# Nanobody variants against phosphopantetheine adenylyltransferase

The starting design was a nanobody (VHH) that sat against a helix and the neighbouring strand and loops of phosphopantetheine adenylyltransferase from Bacillota. All structures and changes in binding described here were predicted by computation; none was measured.

Target sequence: MPTAIFCGAFDPVTNGHMDLIERASKLFDQLYVFVAPNSEKHQVFTAERRLAWLEQACIPYKNVSCRIQKGLTVDAAKSVHAKYLIRGMRNSQDFEYELNMAAMNRSIDDSIETICLFTKPEHMFCSSSNVRELLRYHLDISAFVPDCVRMDLKGGYHENIE

Starting nanobody: EVQLVESGGGLVQPGGSLRLSCAASGFTFKYYSMSWVRQAPGKGLEWIGRINSAGRTLYNPSLKSLVTISRDNSKNTLYLQMNSLRAEDTATYYCARANVYYIGPPTRASDYDYWGQGTTVTVSS

Predicted complex (target, then binder):
């Protein structure tokens, strides 16, 4: 049975991401979730913190392992011998983006196949951007994130979010 | 600065048990995977096992029945419980923070970004 990867920033991980992880975990022998590395311009939370949230949220999924991504997405796939890249898709803009990214990844390593899963309607507003906006205004995020994120940010949600 | 301080080493009789501790400071311990590694006199490094931030463990298959790794994130402490100790378990035991990019059983010093100074365990009659 095959191995897949699911890459993203997860800044923070949302219930929408976790739905995709659960569904993908049932389709593959092994699923590796790769967290984007630290970047001075793009992430609010450190990669280490984002990784820890995923590790906690993935406790129920025995075939899911979480890592920080090193290098390109195709390098991450190669590092775990994965031939499949899982992506979520909410709308036509996601489709155009994911089509272009899949073509780019294939040009680097033509053995990688991208599989897109449609986001469930109840998760259409579960984006990391929306969660970060709620945090910016000190609003409750409980409906959008796993408990480990809520609990960790409740104790420190006044940190360098802005 | 990151600091890892092992304790609990000493002399133990064959068949005995021992629990080692590693006190961590200078980083947010609960976010990091941690490992125990040992080095017998005159030998290379031997990986014992790894525990991730959520408490999931992975062990060296040859040691799996003899060891248990645990962590207490509220006390910033990593533990190694060893049972049924044998003379061949005599070694210096190190606590190490795993390189965040490493994805396999770590077997090399470069697979860790920070090391403790070690605590010595001697198994002898």

Residues are numbered sequentially along each chain, without an antibody numbering scheme, and every mutation was in the nanobody.

In CDR1, Lys30 formed a salt bridge with target Asp152, and Tyr32 rested on target Glu48. Between them, Tyr31 lay against target Glu48, Arg49 and Ala52 and hydrogen-bonded to Arg49 and Asp152. In CDR2, Asn52, Ser53 and Ala54 covered the target helix at Ala52, Glu55, Gln56 and Ile59. Binder Arg56 hydrogen-bonded to the target backbone at Cys58, Tyr61 and Val64, while binder Arg50 lay near the like charge of target Arg67. In CDR3, Val100 and Tyr101 met target Ile68, and Ile103 met target Arg67.

## Round 1: p.Ser53Thr

The CDR2 mutation p.Ser53Thr left predicted binding about the same. Threonine retains a hydroxyl, and it kept serine's contact with target Ala52 and hydrogen bonds to target Glu55 and Gln56. Binder Val100 lost contact with target Ile68 at no evident cost. The starting design remained the running best.

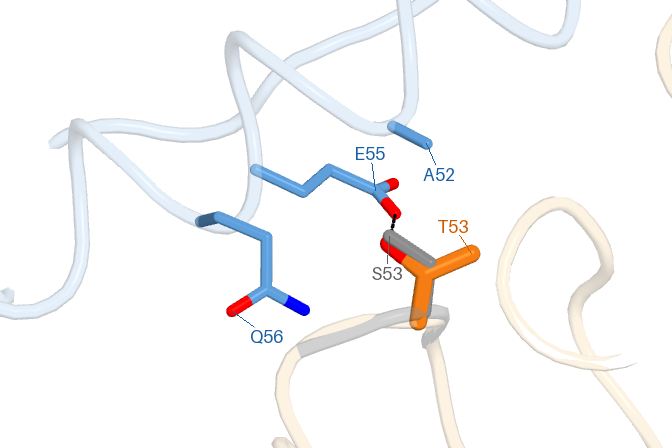
The p.Ser53Thr site, with the old side chain in gray, the new one in orange, and target Ala52, Glu55 and Gln56 in blue. These views use one predicted model apiece and draw its polar contacts as dashes; only those that persist from model to model count as bonds in the text.

## Round 2: p.Tyr31Arg

With p.Tyr31Arg in CDR1, the nanobody was predicted to bind far worse, and the mutation was dropped. The variant could not be placed reliably on the target. Arginine probably failed to replace the ring's packing, and would have brought a positive charge close to target Arg49.

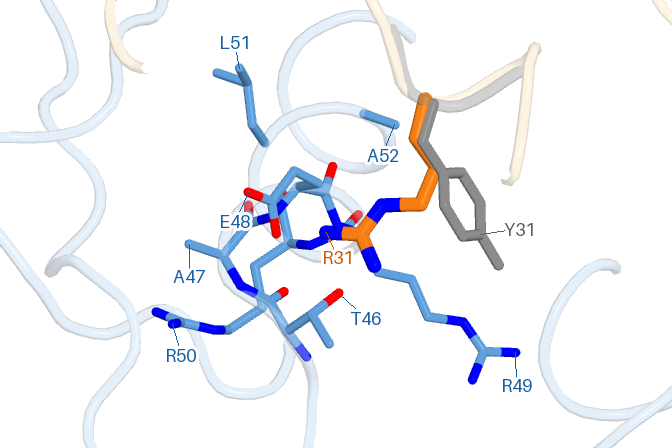
The p.Tyr31Arg variant laid onto the earlier design's pose, beside target residues Thr46 to Ala52.

## Round 3: p.Tyr32His

The neighbouring CDR1 mutation, p.Tyr32His, gave a design predicted to bind about as well as the running best, which stayed in place. Histidine lay against target Glu48 as tyrosine had, suggesting that a smaller ring could supply this contact.

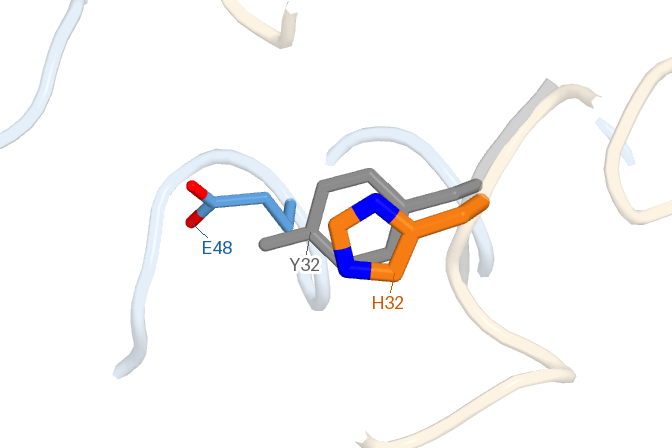
The p.Tyr32His site with target Glu48.

## Round 4: p.Tyr102Ala

The CDR3 variant p.Tyr102Ala was predicted to bind better and became the running best. Neither tyrosine nor alanine touched the target consistently, so the contacts did not explain the gain. Removing a bulky ring may have let the loop settle more favorably.

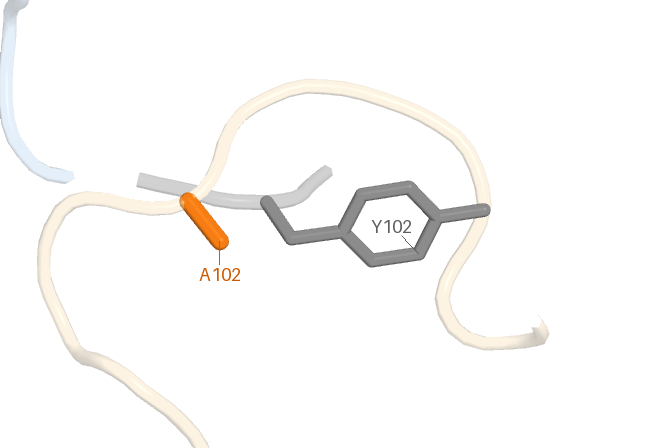
The p.Tyr102Ala site, with no target residue close enough to draw.

## Round 5: p.Gly104Asp

Adding p.Gly104Asp, also in CDR3, produced a design predicted to bind better, and it was carried forward with p.Tyr102Ala. Glycine had made no lasting contact, and aspartate only grazed target Arg67. A negative charge near that arginine or a stiffer loop might have helped, although no salt bridge was seen.

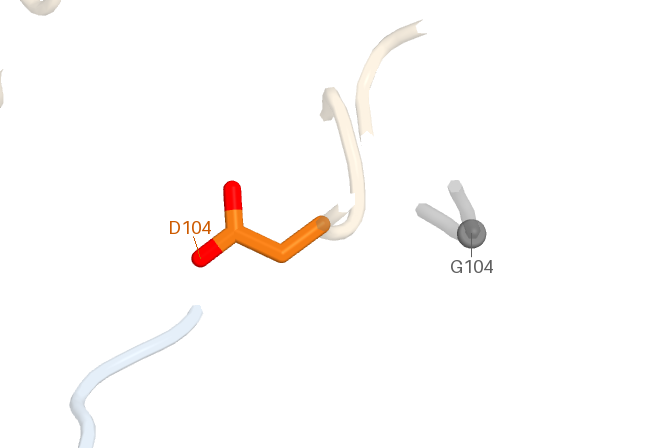
The p.Gly104Asp site, with the old binder laid onto the new pose and no target residue near enough to draw.

## Round 6: p.Asn52Lys

In CDR2, p.Asn52Lys made predicted binding far worse and was not kept. Lysine preserved asparagine's contact with target Glu55 and added a salt bridge to it. However, binder Ser53 lost its hydrogen bonds to that glutamate and its contact with target Ala52. The new charge pair apparently could not make up for disturbing its neighbour's close fit.

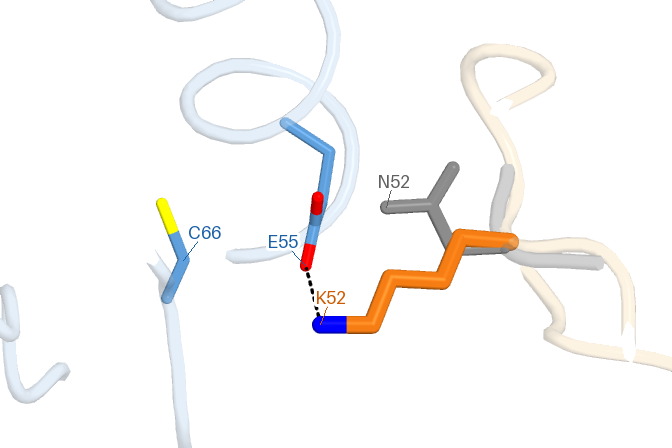
The p.Asn52Lys site with target Glu55 and Cys66.

## Round 7: p.Leu58Asp

The p.Leu58Asp variant, in CDR2, was predicted to bind worse and was set aside. Neither residue engaged the target persistently, leaving the loss unexplained by contacts. Leucine may have supported the nanobody's own structure in a way that a short, charged side chain could not.

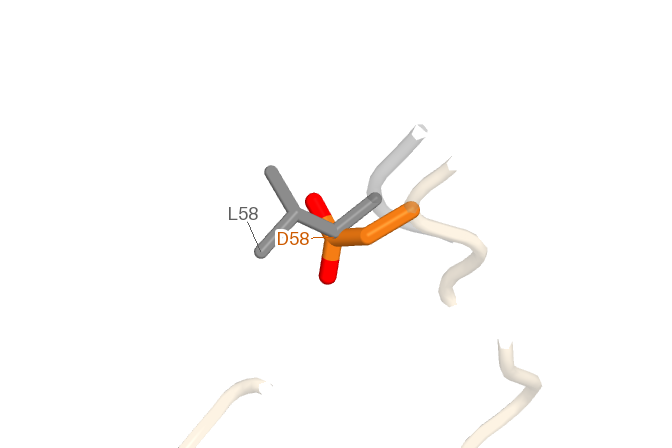
The p.Leu58Asp site, with no target residue within drawing range.

## Round 8: p.Tyr31Leu

A nanobody carrying p.Tyr31Leu was predicted to bind far worse, so tyrosine stayed. In the running best, this CDR1 residue lay against target Arg49, Ala52 and Asp152 and hydrogen-bonded to both charged residues. Leucine, like arginine, yielded no dependable binding arrangement. Together, these results suggested that the site needed tyrosine's flat ring, its hydroxyl, or both.

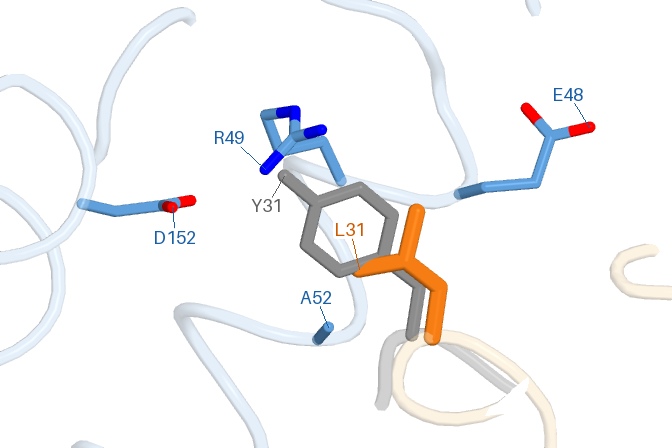
The p.Tyr31Leu site with target Glu48, Arg49, Ala52 and Asp152.

## Round 9: p.Ala98Val

With p.Ala98Val at the base of CDR3, the design was predicted to bind better, and the mutation joined the running best. Neither side chain held a contact with the target, and binder Val100 lost touch with target Ile68, so the contacts offered no explanation. Valine may have braced the loop by filling space within the nanobody.

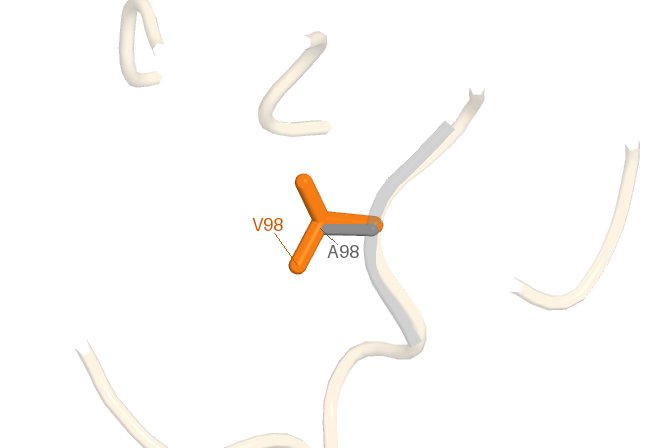
The p.Ala98Val site, with no target residue close enough to show.

## Round 10: p.Ile103Asp

Predicted binding was essentially unchanged by p.Ile103Asp in CDR3, which was not adopted. By this stage, isoleucine no longer contacted the target consistently. Aspartate formed a salt bridge with target Lys70, and binder Val100 regained target Ile68. The cost of drawing charged groups away from water may have offset these additions.

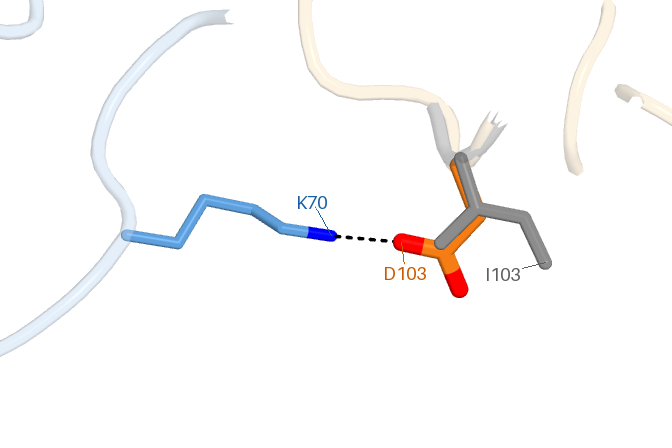
The p.Ile103Asp site with target Lys70.

## Round 11: p.Tyr32Phe

The CDR1 variant p.Tyr32Phe was predicted to bind much like the running best and did not replace it. Tyrosine now hydrogen-bonded to target Glu48 as well as resting on it, whereas phenylalanine kept only the packing. As with histidine, a ring seemed sufficient without the hydroxyl.

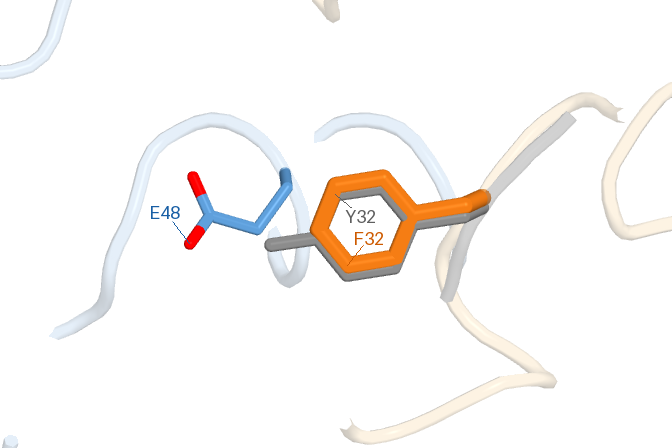
The p.Tyr32Phe site with target Glu48.

## Round 12: p.Ser53Ala

After p.Ser53Ala in CDR2, the nanobody was predicted to bind worse, and serine was retained. Alanine still touched target Ala52 and kept the backbone hydrogen bond to target Glu55, but lost the side-chain bond to Glu55 and the backbone bond to Gln56. A hydrogen bond from binder Tyr101 to target Asn38 also disappeared. Since threonine had been tolerated, the missing hydroxyl was the likely cause.

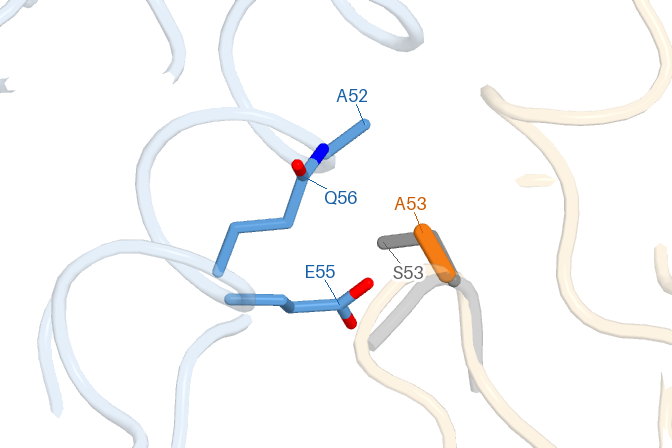
The p.Ser53Ala site with target Ala52, Glu55 and Gln56.

## Round 13: p.Ala54Ile

The CDR2 variant p.Ala54Ile was predicted to bind far worse and was discarded. Alanine's methyl group had nestled against target Glu55, Gln56 and Ile59, whereas isoleucine gave no trustworthy model of the complex. There was probably too little room against the helix for a larger, branched side chain.

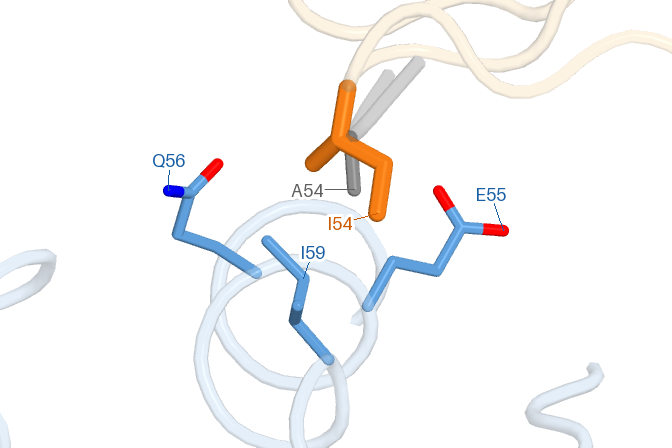
The p.Ala54Ile site with target Glu55, Gln56 and Ile59.

## Round 14: p.Tyr101Trp

Enlarging a CDR3 ring through p.Tyr101Trp gave a design predicted to bind worse, leaving the running best unchanged. Both residues lay against target Pro37, Ile68 and Lys70 and made a backbone hydrogen bond to Lys70. Only tyrosine bonded to the backbone and side chain of target Asn38, so its hydroxyl plausibly accounted for the difference.

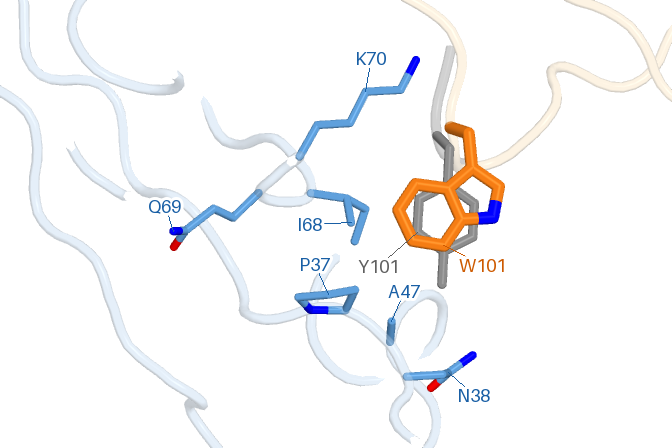
The p.Tyr101Trp site with target residues including Pro37, Asn38, Ile68 and Lys70.

## Round 15: p.Asn52Lys

When p.Asn52Lys was repeated on the design now carrying p.Ala98Val, the variant was again predicted to bind far worse and was dropped. Lysine once more formed a salt bridge with target Glu55, while binder Ser53 lost its hold on target Ala52 and Glu55. The recurrence pointed to a local conflict within CDR2.

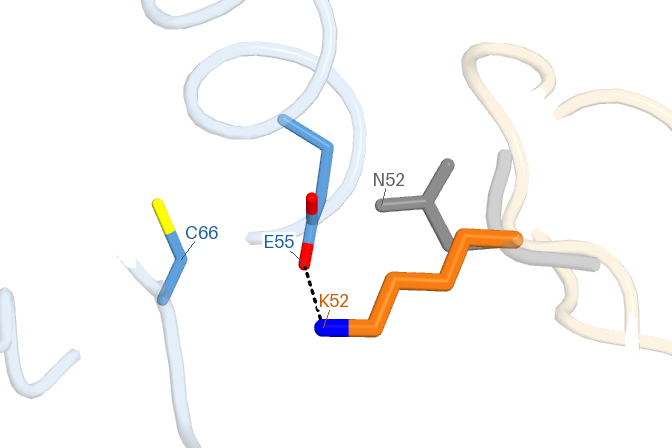
The p.Asn52Lys site in this round, with target Glu55 and Cys66.

## Round 16: p.Ser53Met

With p.Ser53Met in CDR2, predicted binding was far worse, and the mutation was rejected. Methionine touched target Leu51 and Ala52 but made none of serine's hydrogen bonds. Binder Asn52 exchanged its packing against target Glu55 for a hydrogen bond, and binder Arg56 and Tyr101 lost their bonds to the target backbone at Val64 and Asn38, respectively. Beyond removing the hydroxyl, the longer side chain probably shifted the wider interface.

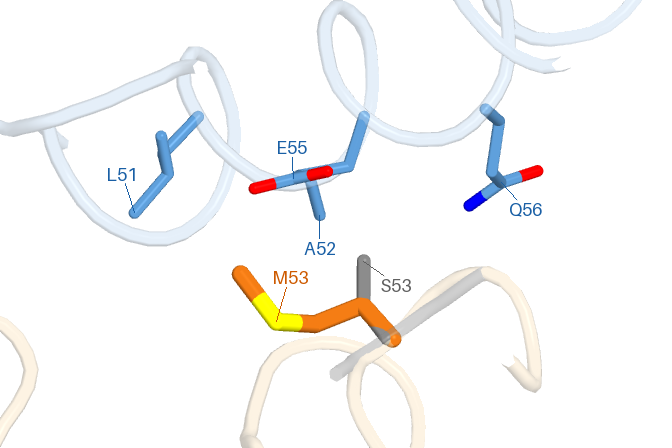
The p.Ser53Met site with target Leu51, Ala52, Glu55 and Gln56.

## The final design

The best design overall was that of round 9, p.Ala98Val+p.Tyr102Ala+p.Gly104Asp. It was predicted to bind far better than the starting design, and its interface was modelled with confidence.

Final nanobody: EVQLVESGGGLVQPGGSLRLSCAASGFTFKYYSMSWVRQAPGKGLEWIGRINSAGRTLYNPSLKSLVTISRDNSKNTLYLQMNSLRAEDTATYYCARVNVYAIDPPTRASDYDYWGQGTTVTVSS

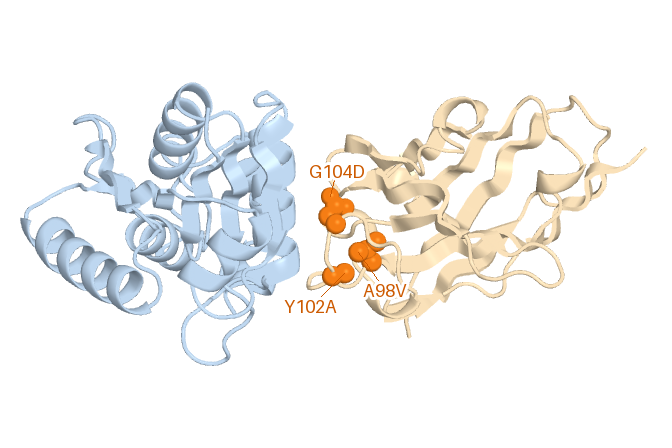
The final complex, with the target in pale blue, the binder in pale orange and the side chains that differ from the start as orange spheres.

## What the target wants from a binder

The predictions favored a close fit along the target helix, flanked by two binder tyrosines: Tyr31 against target Arg49 and Asp152, and Tyr101 reaching target Asn38. Between them, CDR2 did best with compact residues: asparagine at 52, serine or threonine at 53, and alanine at 54. Binder position 32 accepted each ring tried. Binder Lys30 and Arg56 supplied polar contacts but were never varied.

The predicted gains came from CDR3 positions with little or no target contact: valine at 98, alanine at 102 and aspartate at 104. New salt bridges from binder positions 52 and 103 brought no net benefit. The predictions argued against replacing Tyr31 or Tyr101, placing aspartate at binder position 58, removing the hydroxyl at 53, or crowding the target helix with long or bulky side chains at binder positions 52 to 54.